The target was Activator of Hsp90 ATPase homologue 1/2-like C-terminal domain-containing protein, from Bacillales.

Target sequence: MEVPRQGLLPDIRMMQVVDFPIQKVWEAIATSEGIAAWFMLNDFKPALGHMFFVDASPIGLIPCKVTLIDPPNRLSYEWGKDWLLTFELRDLDGQTELTVVHSGWDVNKVAESGRTHTVAHEKLSLAWTVLINRLVRRAIKK

Starting binder: MDEEIEEELKEIAKKHGIHVWFSDAAPLENNAYIVVAFDFSDELKKEIEELFKKHGYKVIFIDL

A model of the two together, with the target as the first chain:
Amino acid sequence: MEVPRQGLLPDIRMMQVVDFPIQKVWEAIATSEGIAAWFMLNDFKPALGHMFFVDASPIGLIPCKVTLIDPPNRLSYEWGKDWLLTFELRDLDGQTELTVVHSGWDVNKVAESGRTHTVAHEKLSLAWTVLINRLVRRAIKK
Amino acid sequence: MDEEIEEELKEIAKKHGIHVWFSDAAPLENNAYIVVAFDFSDELKKEIEELFKKHGYKVIFIDL
């Protein structure tokens, strides 16, 4: 079966092996305090179907929804109207393989910032490097 | 990043009502830091550039 593809942009996928145990990395991605330390202020709770907001100042509060949670390995939540953020953790003998996937890209859509998805995709492909660096350096408790 | 730079950057961002993300590692090979935000004004960029220049650094903006 061949499904027609609208003008899709590829998922943004970043992978990094971090020298922390999986439970420590999980706390950075799946608690309100952890998310605030690297990403945005928020009222996240780690429960399937939980709706929350992140503060993306100056563009405003962005509604989010937990769509998958499987501690300590997987978390996904909707970010705004179009995007899904997925975090996958795999234990590597005491270290953690962290994979972040930002999906939902469509060349025909405009993001909450007012940018087209094409422009936002280019910018966020670069910005995720900075965000993951902050996650590793600031959000993981020793 | 130097604590003095970080604190001044946060004050500048707060003055403009904007959250910024910034690279926390050593400067890139061009002696630059990366600063990310959803809405940079020209004034905000200039203030940030002056801050980093004072400490010998360049800055690369990612304007989301």

All structures and changes in binding described here were computed predictions, not measurements.

The first design, F22->E/I62->S, was far less likely to bind than the starting binder, by the model. On the binder's strands, F22 had rested against target R138, and I62 against target K123, L126 and A127. The variant could not be placed reliably, perhaps because both polar replacements offered less hydrophobic surface.

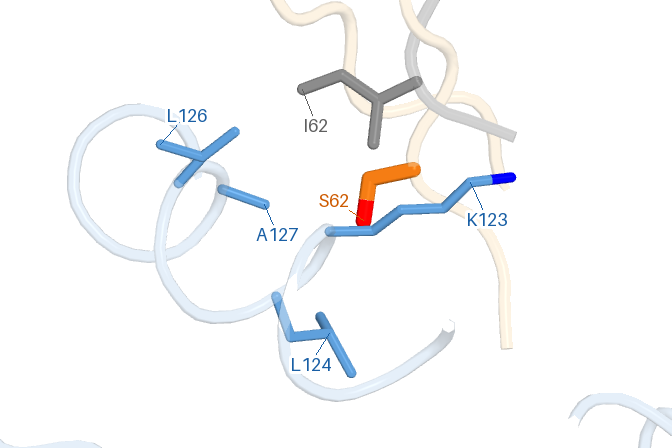
I62->S near target K123, L124, L126 and A127, with the old side chain gray, the new one orange and target residues blue. These views use one predicted model apiece and draw its polar contacts as dashes; the text goes by what most predictions agree on, which may be fewer bonds.

S23->P/F38->M was predicted to weaken binding greatly. The binder's loop residue F38 had packed against target A56, I59 and S113, whereas methionine only grazed target A56, S57 and P58. In the first strand, proline lost serine's faint contact with the target. Either a missing ring or a distorted strand could have been responsible.

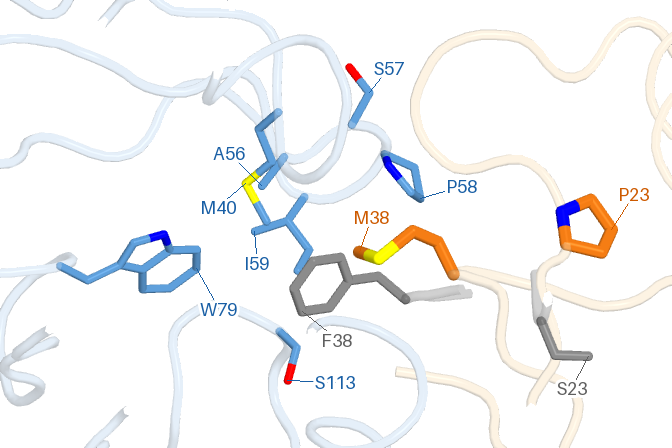
F38->M and S23->P, with target A56, S57, P58 and I59.

With H16->N/V36->P, predicted affinity fell sharply. Binder H16, in the first helix, had made no lasting contact, but V36 had lain against target A127 and V130. No reliable complex emerged. Proline lacks a backbone NH and may have disrupted the second strand.

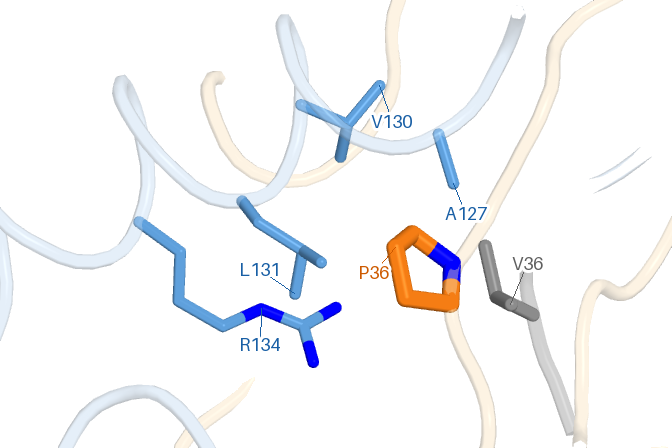
V36->P beside target A127 and V130.

D24->E/L64->R also made binding much less likely, by the model. Binder D24 had formed a salt bridge with target R138 and a backbone hydrogen bond to target N133. The binder's terminal L64 had packed against target K123 and L124, its backbone bonded to target R115. The new binding mode was uncertain, but arginine plausibly suited this partly greasy, positively charged site poorly.

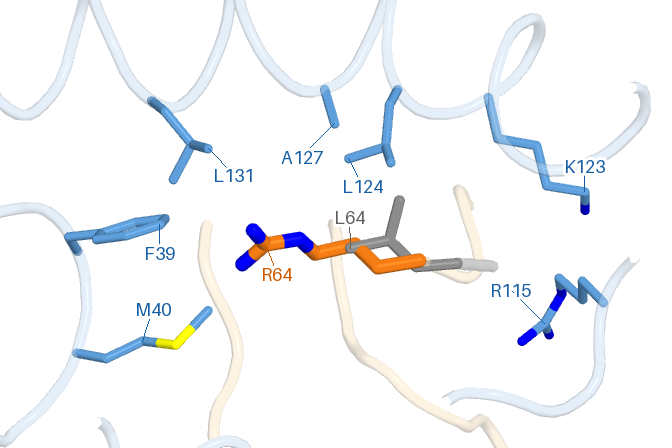
L64->R with target R115, K123 and L124.

Predicted affinity decreased with D39->I/I62->Q. Isoleucine touched target P58 as the loop aspartate had. Glutamine, however, only brushed target L126 and A127, and neighboring binder D63 lost its backbone bond to target R115. This suggested that the third strand was better seated by a hydrophobic residue.

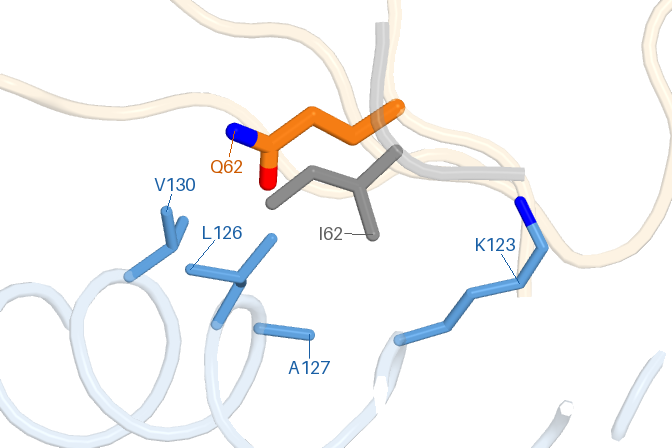
I62->Q near target K123, L126 and A127.

For E6->K/L64->G, the model predicted far weaker binding. Lysine reversed the charge of a binder helix residue that had paired with target R138, while glycine removed the side chain lying against target K123 and L124. Without a trustworthy structure, the two effects could not be separated.

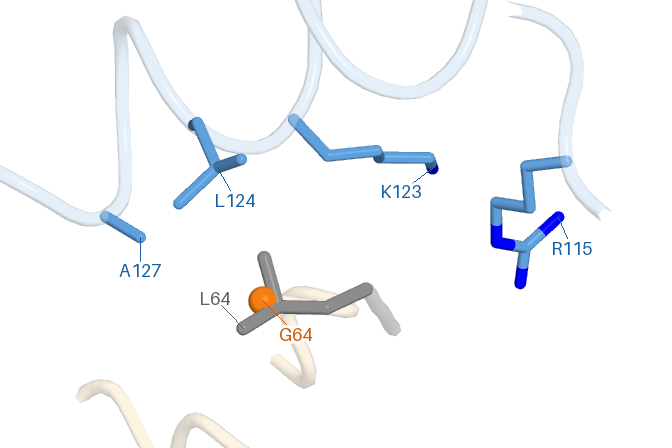
L64->G laid onto the earlier design's pose, with target R115, K123 and L124.

I18->F/I34->R was predicted to weaken binding. Phenylalanine kept the binder loop's contact with target P58. Arginine, in the second strand, still touched target V130 and added a hydrogen bond to target T129. Binder W21, though, lost its packing and hydrogen bond with target F39, which may have outweighed that gain.

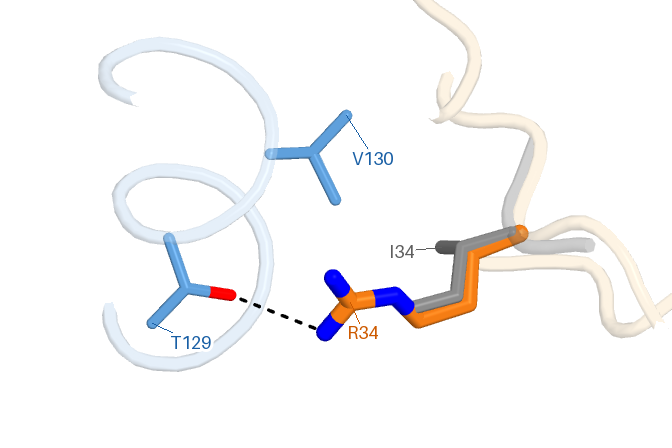
I34->R beside target T129 and V130.

The design with G17->P/F38->L was much less likely to bind, by the model. Binder position 17 remained at the fringe, near target P58. Leucine reached target A56, P58 and I59, but binder W21 and F22 stopped packing against target F39 and R138, respectively. Hydrophobicity alone may not have sufficed at position 38, although proline could also have strained its loop.

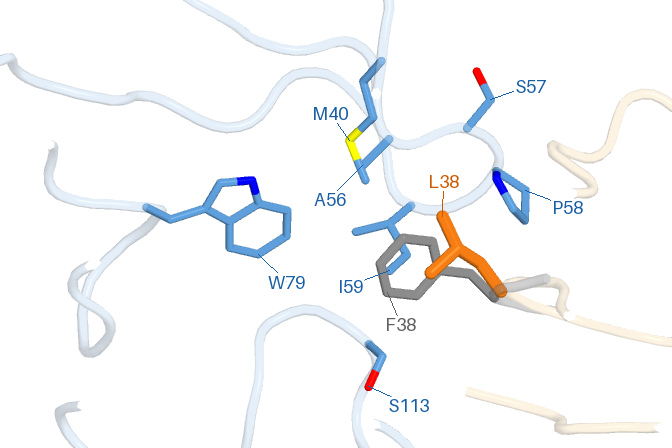
F38->L among target A56, P58 and I59.

I18->V/D24->P increased predicted affinity and became the best design so far. Valine preserved the contact with target P58. Proline gave up aspartate's bonds to target N133 and R138, only skimming N133. Meanwhile the binder's first helix gained salt bridges, from D2 to target R137, E3 to target R138 and E6 to target R134. The benefit may have come from this shift in how the binder sat.

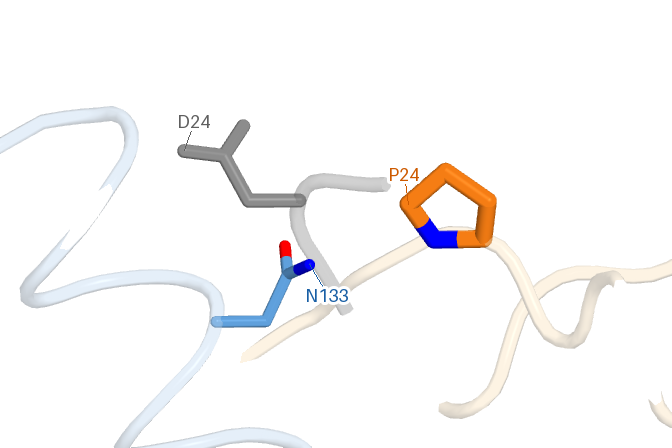
D24->P near target N133, with the old binder laid onto the new pose.

Against this new baseline, H19->E/F38->Q was predicted to weaken binding severely. Binder H19 had hydrogen-bonded to the backbones of target F39 and S57, and glutamate kept neither bond. Binder F38 had by now settled against target M40, A56, I59 and W79, while glutamine reached only target P58 and I59. A polar amide was probably a poor match for that hydrophobic patch.

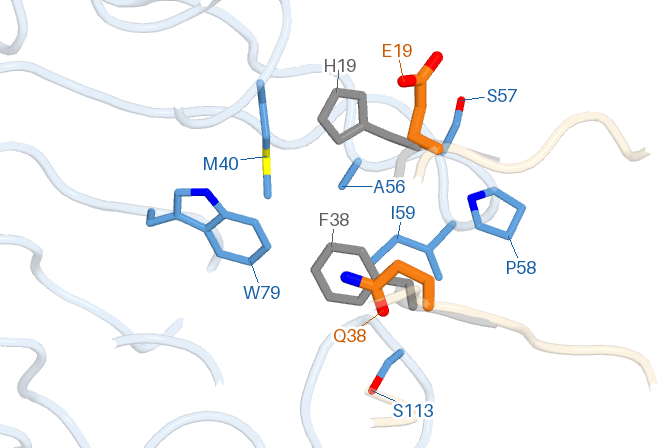
F38->Q and H19->E, with target M40, S57, P58, I59 and W79.

W21->V/F38->V lowered predicted affinity. W21, in the binder's first strand, had packed against target F39, M40, L131 and R134 and hydrogen-bonded to the backbones of target W38 and F39. Valine there held no stable contact, and valine at 38 touched only target P58 and I59. Both seemed too small to replace the rings.

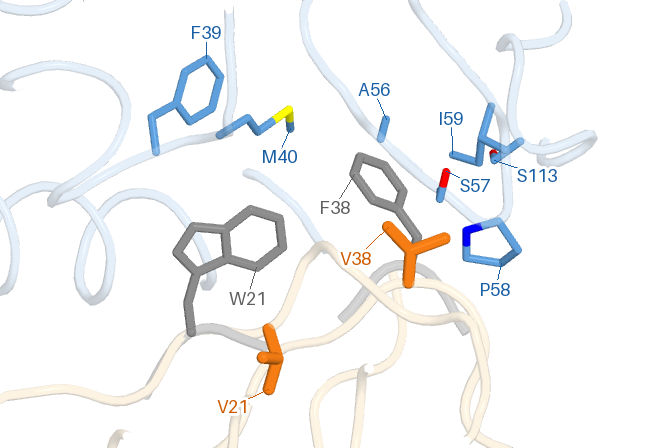
F38->V and W21->V, with target F39, M40, P58 and I59.

By the model, V18->N/L64->F was less likely to bind. Asparagine still met target P58. Phenylalanine lay against target L124 and A127, but lost leucine's contact with target K123 and the backbone bond to target R115. Binder H19 also lost its bond to target F39, so the cost could have arisen at either site.

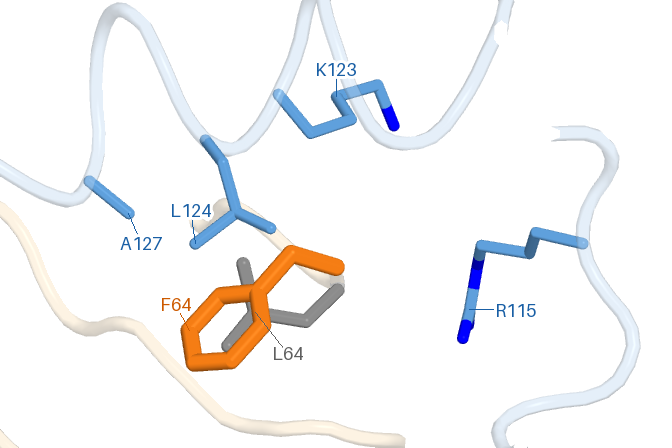
L64->F with target R115, K123, L124 and A127.

D63->L/L64->F left predicted affinity about unchanged, and the best design so far was kept. Leucine traded the third strand's salt bridge and backbone bond with target R115 for simple packing. This time F64 kept its own bond to R115 and nestled among target F39, H102, L124, W128 and L131. The site evidently had room for a ring, whose packing may have offset the lost bonds.

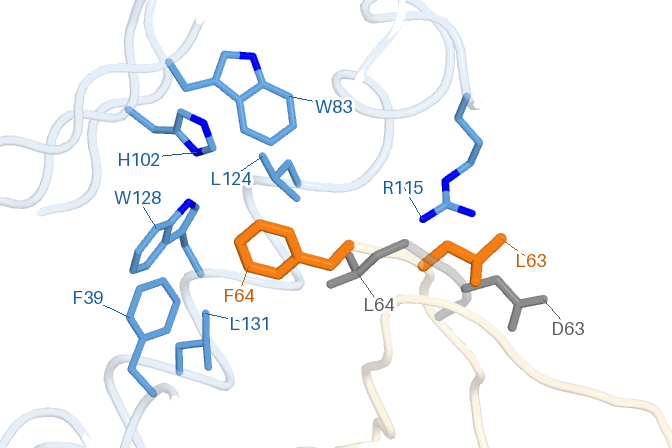
L64->F and D63->L, with target F39, H102, R115, L124, W128 and L131.

A large decrease in predicted affinity followed F22->W/L64->K. Tryptophan retained the binder's backbone bond to target R134 and added packing there. Lysine touched only target L124, losing target K123 and R115. As with arginine, a positive charge beside these basic residues was a plausible liability, though tryptophan may have contributed.

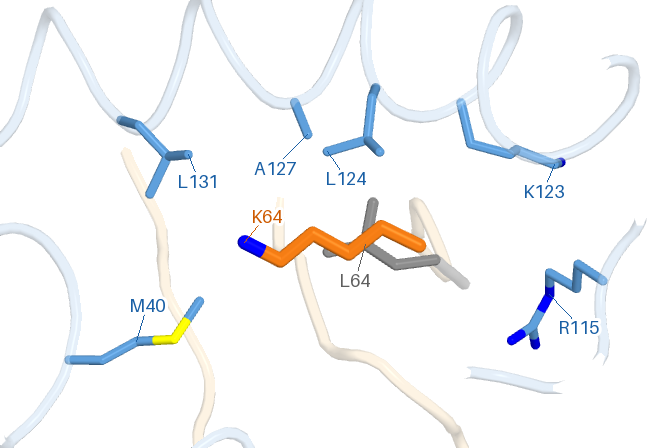
L64->K near target R115, K123 and L124.

H19->N/S23->A was predicted to strengthen binding, and replaced the best design so far. Asparagine kept the binder loop's backbone bond with target S57 and hydrogen-bonded to the backbone of target D55 instead of F39. Alanine packed against target V130 and N133, as serine had, and binder F22 gained packing on target R134. The new bond or a less polar residue beside V130 might have helped, but neither mutation was tested alone.

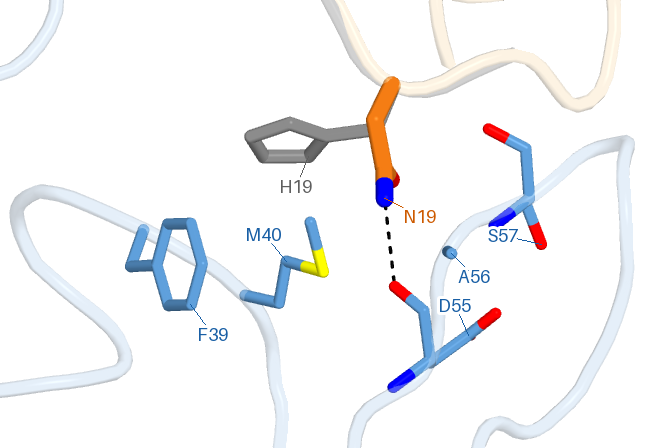
H19->N with target F39, D55 and S57.

Built on that design, W21->N/F22->D was far less likely to bind, by the model. It removed the binder's tryptophan contacts with target F39, M40 and L131, along with the ring resting on target R134. No dependable pose was found, consistent with small polar residues being unable to cover this surface.

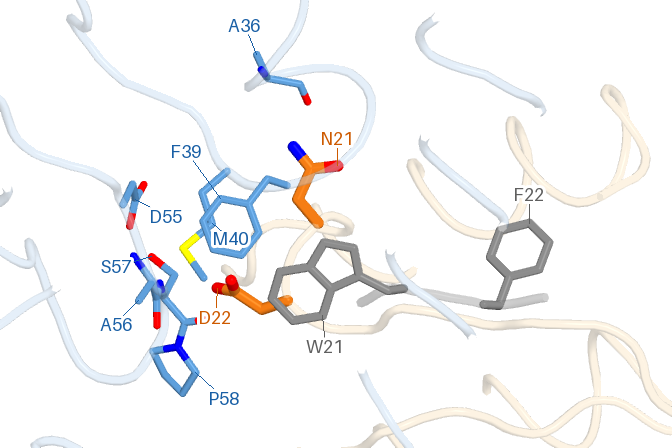
W21->N and F22->D laid onto the earlier design's pose, with target F39 and M40.

V18->N/N19->I made little difference to predicted affinity and was not kept. Binder position 18 still touched target P58. Isoleucine lost the bond to target D55, but packed on target S57 and preserved the backbone bond to it. The D55 bond therefore looked replaceable.

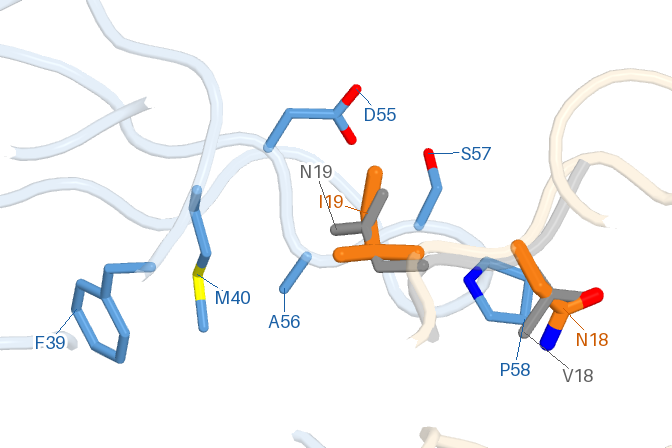
N19->I and V18->N, with target D55, S57 and P58.

The model found E11->A/D39->G about as likely to bind as the best design so far, which stayed in place. Binder helix position 11 had no persistent target contact before or after. Glycine dropped aspartate's contact with target P58, suggesting that it had contributed little.

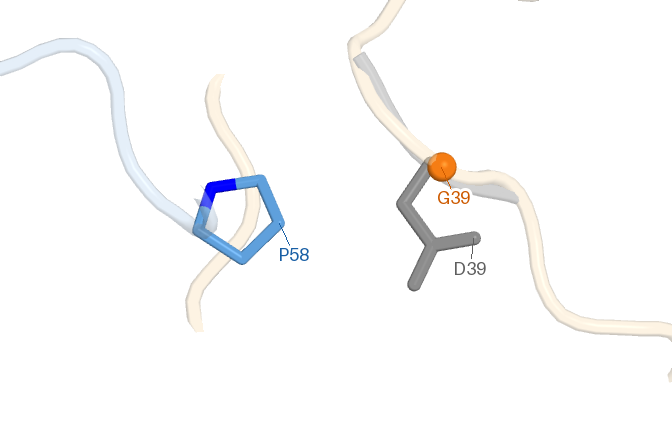
D39->G beside target P58.

With G17->S/V18->I, predicted binding was essentially the same, and neither mutation was carried forward. Serine, like glycine, only grazed target S57 and P58, and isoleucine took over valine's contact with P58. Binder F38 shifted from target M40 and A56 toward P58 without an evident net cost.

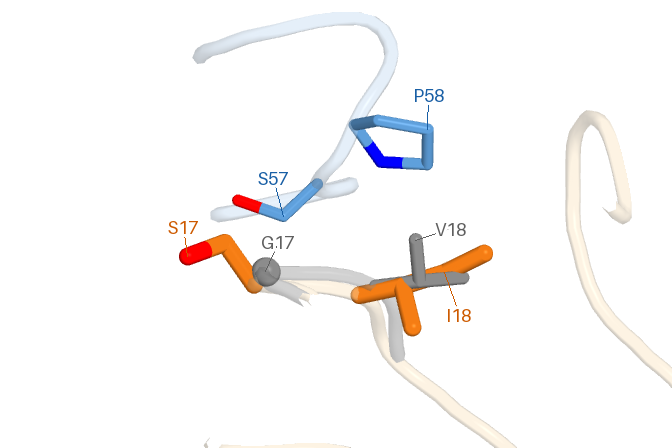
V18->I and G17->S, with target S57 and P58.

The best design overall carried I18->V/H19->N/S23->A/D24->P. It was predicted to bind more strongly than the starting binder, and its interface was modelled with confidence.

Final binder: MDEEIEEELKEIAKKHGVNVWFAPAAPLENNAYIVVAFDFSDELKKEIEELFKKHGYKVIFIDL

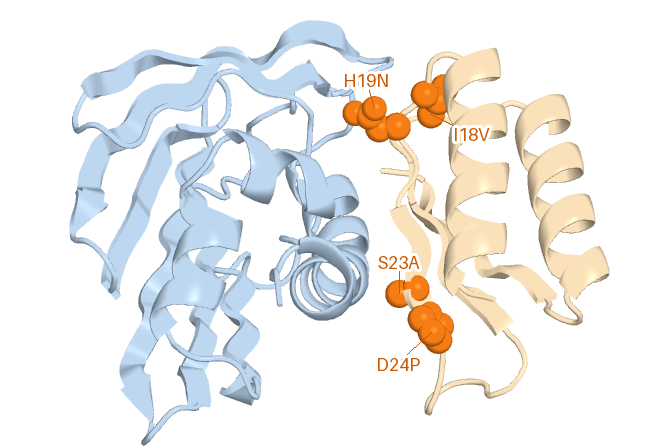
The whole final complex, with the target pale blue, the binder pale orange and side chains that differ from the start as orange spheres.

For this target, the predictions favored hydrophobic contacts flanked by acidic residues, although paired mutations left individual contributions uncertain. The interface rested on binder W21 against target F39, M40 and L131, F22 against target R134, and F38 against target M40, A56, I59 and W79. Binder A23, I34, V36 and I62 laid aliphatic side chains along the target helix from K123 to N133. Binder position 64 suited leucine against target L124, or phenylalanine when paired with L63.

Around these contacts, the favored design paired binder E3 and E6 with target R134 and R138, had proline at 24, and bonded the backbone at 19 to target S57. Binder positions 11, 17, 18, 19 and 39 tolerated some variation. The predictions disfavored designs that replaced the aromatics at 21, 22 or 38, put proline at 17, 23 or 36, made 34 or 62 polar, placed glutamate at 19, introduced a positive charge at 6 or 64, or removed the side chain at 64.